A proline set within a helix marks the centre of this site on AcrR, a DNA-binding transcriptional repressor from Sphingomonas. Its nonpolar ring and the side chains around it are where a 70-residue minibinder is modelled to sit. Every structure here, and every judgment about binding, comes from computation rather than from measurement.

Target sequence: MRRDARERREALLEAAAACFEANGFGVPLEEIAARAGVGRGTLYRNFKDRLDLAFAIFERQIMRLEERFDPTLPIAELLPLMVREALPSWHLFTRLRLDMHLSGEALVTFTALGRRLEVMFAPAVAHAIAAGELRTDATPRHLLVAMRMMSGFLVDKQVTDAVEEDLADALDLLRRGLTPR

Starting binder: PPPSERFSRAGRFLLKAFYLAAGGKGLSSDEARDAFKQAYEYFDEDDRRALEVLLNSDEELEEFIEYLEQ

The predicted pose of the binder on its target:
């Protein structure tokens, strides 16, 4: 592992996420470099363009979700946890999906990130079915879709104290469709 | 080389997650094999080959379980 390169890359990812949240996807890359405390040349040595940077932010978020992932948690606890851990990145994710027509290599990369997240749920679905928490025909895709629905619902709202109530209501609706009987 | 190094990072994560989902510590060798087999359909060709080697060697299976529990 190249320690100093890893540290600069992480600083750029933190700065980029903050800039994209505050100023949108179109923020000048120079502002991202300045916020990270690195030169513009260092930014371009690490990332080809803003899309490459956005994909790196998503990959980092998936790795963070994997670090906290416990497949034995009840789905009622796991799903809101995953939504909250992913929430900072869902704003950017939604904009990319809505505003961009991904093609070629970028589309392959984006699809692979979504697949990786779906696969993450597979052990939790297996556990939940065996415990009788989920219908026997439940799939990892069902959980990914549920997570995306809950995240998409919350991205359109300002962060407020009502987030927990909105998550609980969304979970209740989704559980009626995923639980036995 | 250690069995863990034959898998991608994502592969090691998924094998650990299935192991824990099945009960983790306390699983017999056969129970651990059954848990790891669940990952097969999600693996690419390289991780599938690594899994086949793992499942067919008691020594490598025990070494990998030790790795997961460290």
């Amino acid at each position: 592992m190249r320690r100093d390169a890893r540290e600069r890359r992480e600083a750029l990812l933190e700065a980029a996420a903050a800039c994209f949240e505050a100023n949108g996807f179109g923020v000048p890359l120079e502002e991202i470099a300045a916020r990270a405390g690195v030169g513009r040349g260092t930014l371009y040595r690490n990332f080809k363009d803003r899309l490459d940077l956005a994909f790196a932010i998503f990959e980092r978020q998936i790795m963070r979700l994997e670090e906290r992932f416990d497949p034995t948690l009840p789905i009622a606890e796991l799903l809101p946890l995953m939504v909250r851990e992913a929430l900072p990145s869902w704003h950017l994710f939604t904009r990319l999906r809505l505003d961009m027509h991904l093609s070629g290599e970028a589309l392959v990369t984006f699809t692979a990130l979504g697949r990786r997240l779906e696969v993450m749920f597979a052990p939790a679905v297996a556990h939940a079915i065996a415990a009788g928490e989920l219908r026997t025909d439940a799939t990892p895709r069902h959980l990914l879709v549920a997570m995306r629905m809950m995240s998409g619902f919350l991205v359109d709202k300002q962060v407020t104290d009502a987030v927990e109530e909105d998550l609980a209501d969304a979970l209740d609706l989704l559980r009626r469709g995923l639980t036995p009987r | 080389p250690p069995p863990s190094e034959r898998f991608s990072r994502a592969g090691r994560f998924l094998l650990k997650a299935f192991y824990l989902a099945a009960g983790g510590k306390g699983l017999s060798s056969d129970e651990a094999r059954d848990a790891f087999k669940q990952a097969y359909e999600y693996f690419d060709e390289d991780d599938r080959r690594a899994l086949e080697v793992l499942l067919n060697s008691d020594e490598e299976l025990e070494e990998f379980i030790e790795y997961l529990e460290q």

At the start, the binder's first helix surrounds that proline, target Pro123, with Leu14, Ala17, Phe18 and Ala21. Arg9 and Phe13 extend the same helical face, and Tyr42 joins from the second helix. Mutations are always in the binder, and each round is made on the current lead, which is replaced only when a variant ranks higher.

## Round 1: Ala17 to Tyr

The methyl group of Ala17 rests on target Pro123. With tyrosine there, the design is predicted to bind far worse, and no reliable placement on the target emerges. The ring is probably too large for a position so close to the target surface.

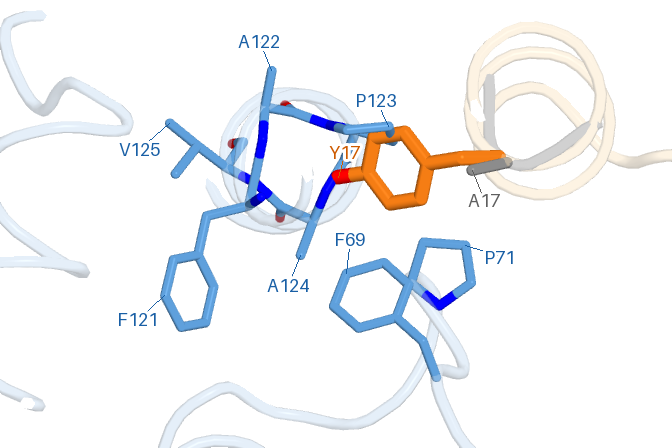
Ala17 to Tyr, overlaid on the earlier pose near target Phe69, Pro71 and Pro123, with the old side chain gray, the new one orange and target residues blue. Dashes in these pictures mark polar contacts in a single prediction; the text counts only contacts that most of the models share.

## Round 2: Arg9 to Gln

Arg9 lies against target Met63. The glutamine variant ranks lower, and its position on the target is uncertain. A shorter, neutral side chain may give up useful reach or charge while offering little surface in return.

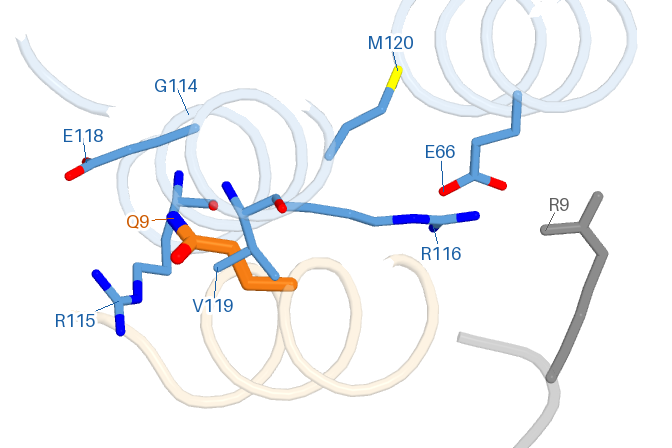
Arg9 to Gln, overlaid on the earlier pose near target Glu66, Arg115 and Arg116.

## Round 3: Ala21 to Phe

Ala21 touches both Pro71, in a target loop, and target Pro123. Phenylalanine is predicted to make binding worse. There is no dependable complex to inspect, but crowding against the prolines is a reasonable guess.

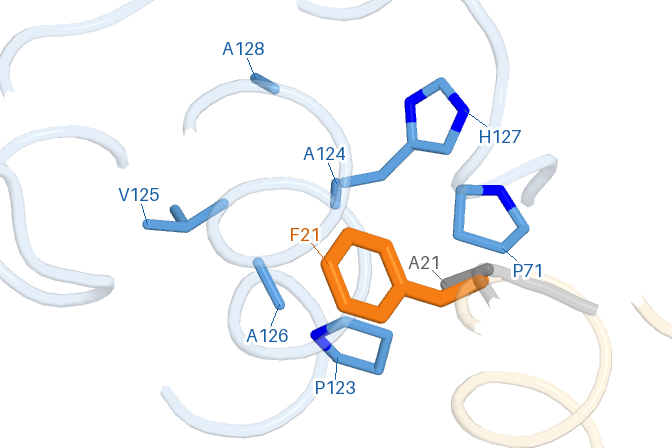
Ala21 to Phe, overlaid on the earlier pose near target Pro71, Pro123 and His127.

## Round 4: Phe13 to Tyr and Glu41 to Tyr

Phe13 sits against target Glu66, Phe69 and Met120, while Glu41, on the second helix, just grazes target Arg115. The pair ranks lower, with no clear binding mode. Burying a new hydroxyl at position 13 could be costly, though either mutation may be responsible.

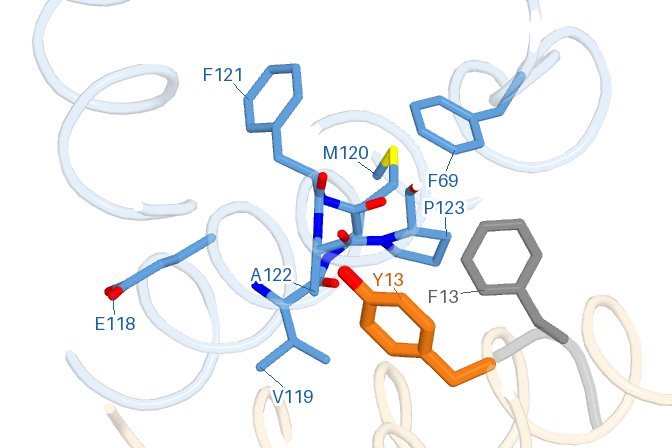
Phe13 to Tyr, overlaid on the earlier pose near target Phe69, Val119 and Met120.

## Round 5: Ala17 to Asn

Ala17, whose only partner is target Pro123, now becomes asparagine. This design is predicted to bind far better and becomes the current lead.

Asn17 keeps Pro123 and also reaches Phe69 and Pro71 in the target loop, while binder Tyr42 gains target Pro140. Size seems to matter here: asparagine may fill a gap that alanine leaves open and tyrosine overfills.

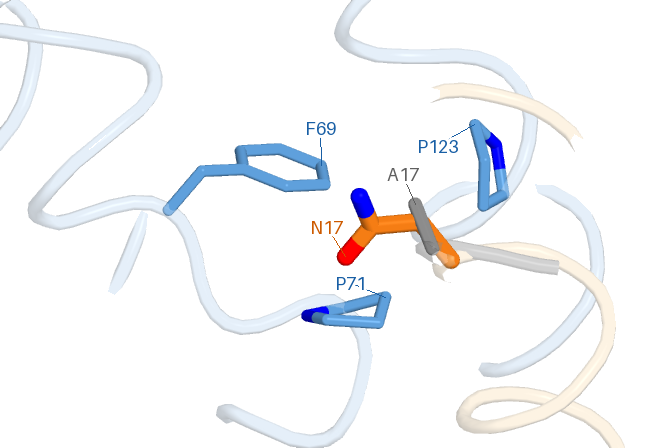
Ala17 to Asn, with target Phe69, Pro71 and Pro123.

## Round 6: Leu14 to Glu

Leu14 covers target Val119 and Pro123. With glutamate the ranking is essentially unchanged, so the current lead keeps leucine. Glu14 meets the same residues, perhaps through its methylene groups with the charge left toward water, although binder Ala21 loses touch with target Pro71.

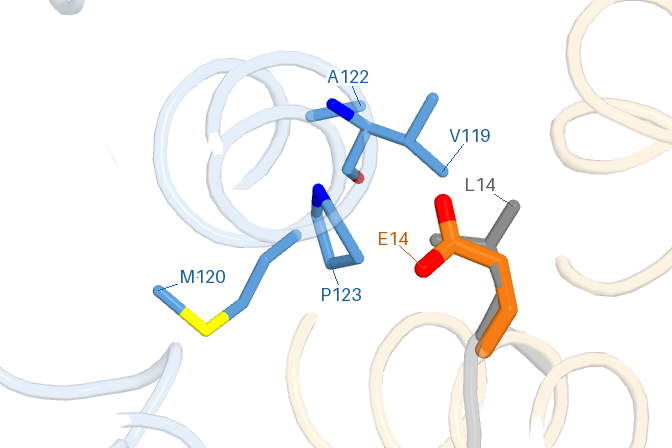
Leu14 to Glu, with target Val119, Met120, Ala122 and Pro123.

## Round 7: Phe18 to Asn and Glu41 to Gly

In the current lead, Phe18 spreads over target Ala122, Pro123 and Ala126, and Glu41 only brushes target Arg115. Together the mutations rank far lower and yield no trustworthy complex. Asparagine removes a broad nonpolar face and glycine tends to loosen helices, so both could contribute.

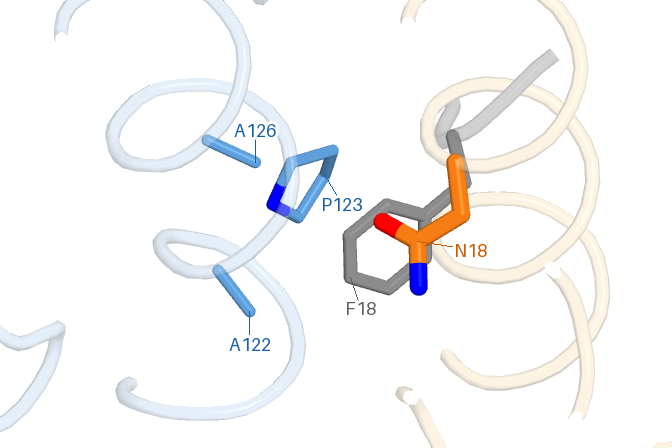
Phe18 to Asn, with target Ala122, Pro123 and Ala126.

## Round 8: Tyr42 to Trp

Tyr42 reaches from the second helix to target Val119, Ala122 and Pro140. Predicted binding is far worse with tryptophan. Trp42 touches those same residues, so the contacts do not explain the drop.

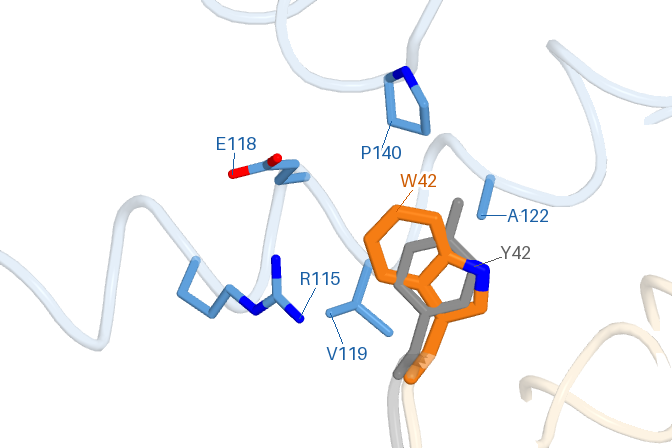
Tyr42 to Trp, with target Arg115, Glu118, Val119, Ala122 and Pro140.

## Round 9: Phe18 to Met

This time Phe18, lying over target Ala122, Pro123 and Ala126, changes alone. The variant ranks far lower and cannot be placed with confidence. Methionine is also nonpolar, which suggests that this patch of small target residues favors the breadth and rigidity of a ring.

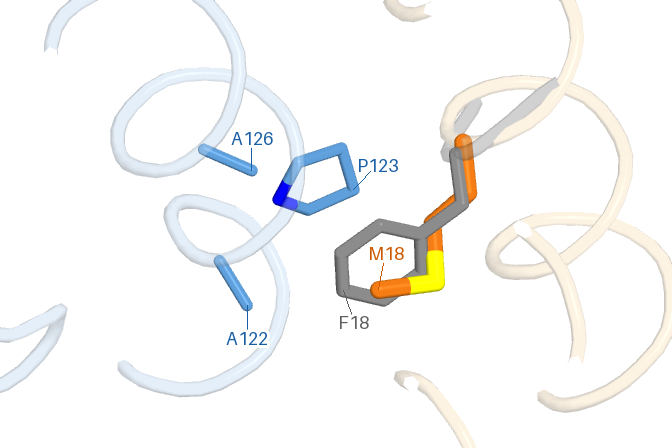
Phe18 to Met, overlaid on the earlier pose near target Ala122, Pro123 and Ala126.

## Round 10: Arg9 to Tyr

In the current lead, Arg9 forms a salt bridge with target Glu66 but also lies near the positive charge of target Arg116. The tyrosine variant ranks higher and is carried forward.

Tyr9 makes only glancing contact with those residues, and binder Tyr42 loses target Pro140, so added contact does not account for the gain. Relief of charge repulsion may help. Yet neutral glutamine ranks lower in round 2, so the ring, or the presence of Asn17, probably matters too.

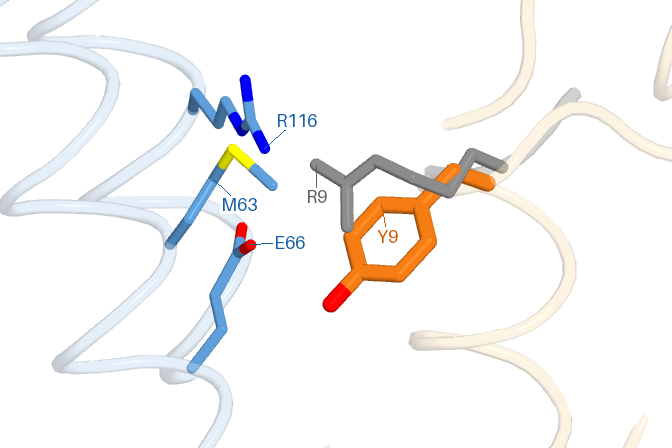
Arg9 to Tyr, with target Met63, Glu66 and Arg116.

## Round 11: Leu14 to Glu and Ala21 to Trp

Leu14 rests on target Val119 and Pro123, and Ala21 now nestles among target Pro71, Pro123 and His127. The double mutant is predicted to bind far worse, with no settled placement. Since Glu14 alone makes little difference in round 6, the bulky tryptophan is the likelier cause.

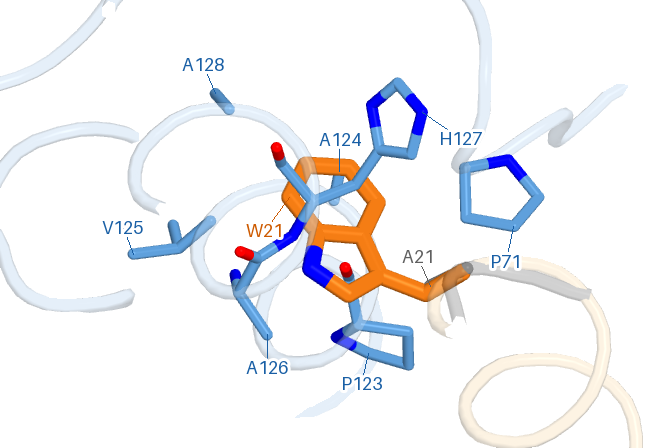
Ala21 to Trp, overlaid on the earlier pose near target Pro71, Pro123 and His127.

## Round 12: Ala21 to Leu

Leucine replaces the alanine that faces target Pro71, Pro123 and His127. It ranks far lower, and the modelled complex is unreliable. Even a nonaromatic side chain of moderate size appears to exceed the room available.

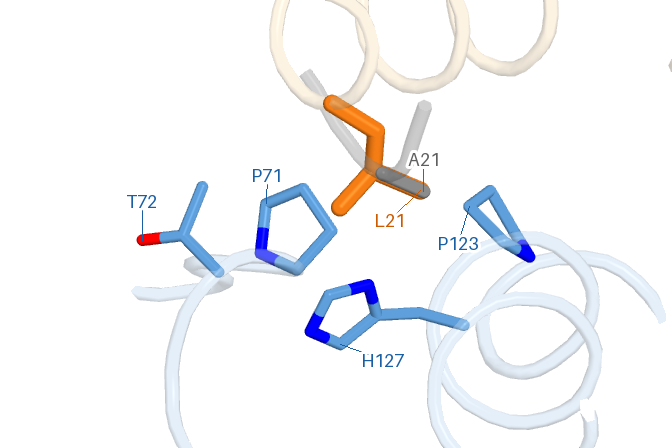
Ala21 to Leu, with target Pro71, Thr72, Pro123 and His127.

## Round 13: Leu14 to Arg and Ala21 to Ser

Arginine brings a positive charge where Leu14 meets target Val119 and Pro123, and serine adds a hydroxyl where Ala21 meets the prolines and His127. The result is far worse predicted binding and no well-defined complex. Either group could suit this largely nonpolar surface poorly, and their effects cannot be separated.

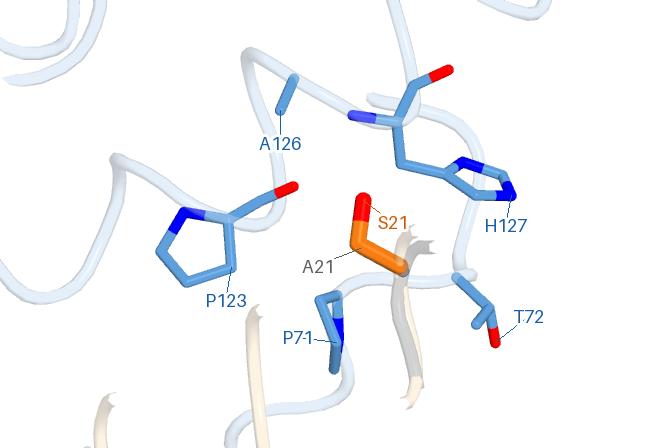
Ala21 to Ser, overlaid on the earlier pose near target Pro71, Pro123 and His127.

## Round 14: Phe13 to Tyr and Asn17 to Asp

Phe13 contacts target Glu66, Phe69 and Met120, and Asn17 spans target Phe69, Pro71 and Pro123. This combination ranks far lower, leaving the binding mode unresolved. The shapes change little, so the cost may lie in stripping water from the new hydroxyl, the new charge or both.

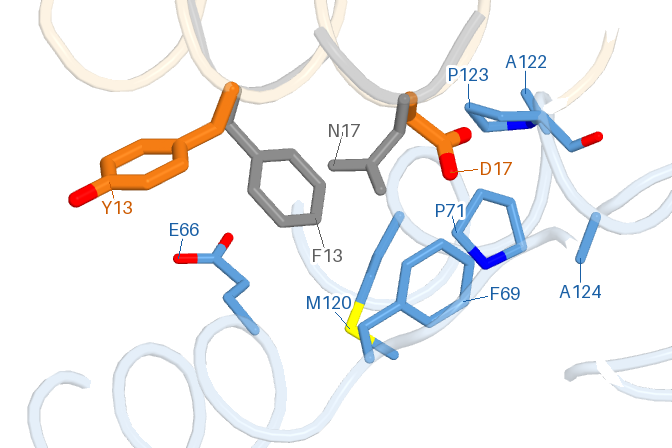
Asn17 to Asp and Phe13 to Tyr, overlaid on the earlier pose near target Glu66, Phe69, Pro71, Met120 and Pro123.

## Round 15: Asn17 to Ala and Ala21 to Ser

Both original residues touch target Pro71 and Pro123, with Asn17 also reaching Phe69 and Ala21 reaching His127. The variant is predicted to bind far worse and finds no convincing position. Round 5 suggests that losing Asn17 is costly, though serine may add to the loss.

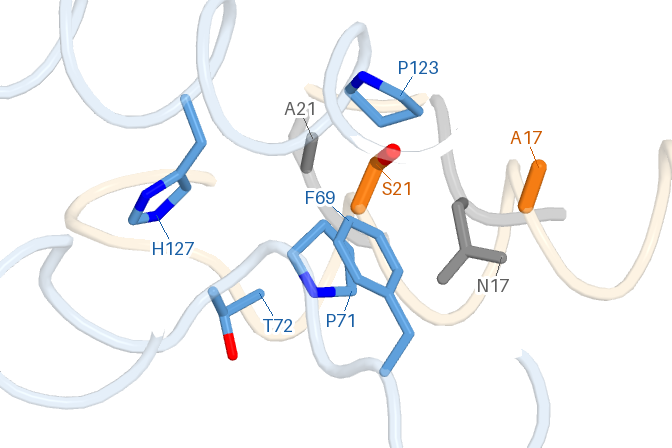
Ala21 to Ser and Asn17 to Ala, overlaid on the earlier pose near target Phe69, Pro71, Pro123 and His127.

## Round 16: Ala10 to Gln and Leu20 to Lys

On the first helix, Ala10 has no consistent partner, and Leu20 only skims target Pro71 and Thr72. The pair ranks higher and becomes the current lead.

Gln10 lies against target Arg116, while Lys20 rests on target Pro71 and forms a salt bridge with target Asp70. Long polar side chains plausibly suit the rim, where they can reach the target while staying partly in water. Neither mutation is tested alone, so the credit belongs to the pair.

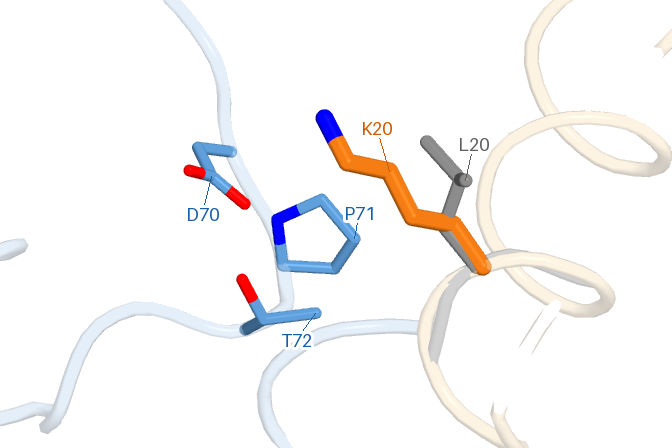
Leu20 to Lys, with target Asp70, Pro71 and Thr72.

## What the target wants

The best design overall carries Arg9 to Tyr, Ala10 to Gln, Ala17 to Asn and Leu20 to Lys, and is predicted to bind far better than the start, with a confidently modelled interface.

Final binder: PPPSERFSYQGRFLLKNFYKAAGGKGLSSDEARDAFKQAYEYFDEDDRRALEVLLNSDEELEEFIEYLEQ

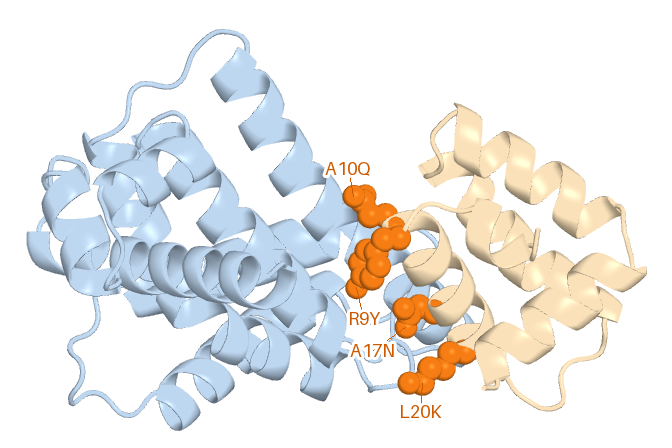
The whole final complex, with the target pale blue, the binder pale orange and side chains that differ from the start as orange spheres.

The predictions favor a closely fitted, mostly nonpolar face around target Pro123. On the binder, that means Phe13 against target Phe69 and Met120, Phe18 across target Ala122, Pro123 and Ala126, and Tyr42 beside target Val119 and Pro140. Position 17 does best with the compact, neutral asparagine and position 21 with alanine, while position 14 accepts leucine or glutamate. At the rim, the predictions prefer tyrosine at 9, and glutamine at 10 together with a lysine at 20 that pairs with target Asp70.

They disfavor a large ring at 17, bulk at 21, loss of the ring at 18, tryptophan at 42 and glutamine at 9. Tyrosine at 13, arginine at 14, aspartate at 17, serine at 21 and changes at 41 appear only in lower-ranking pairs, so the case against each is less certain.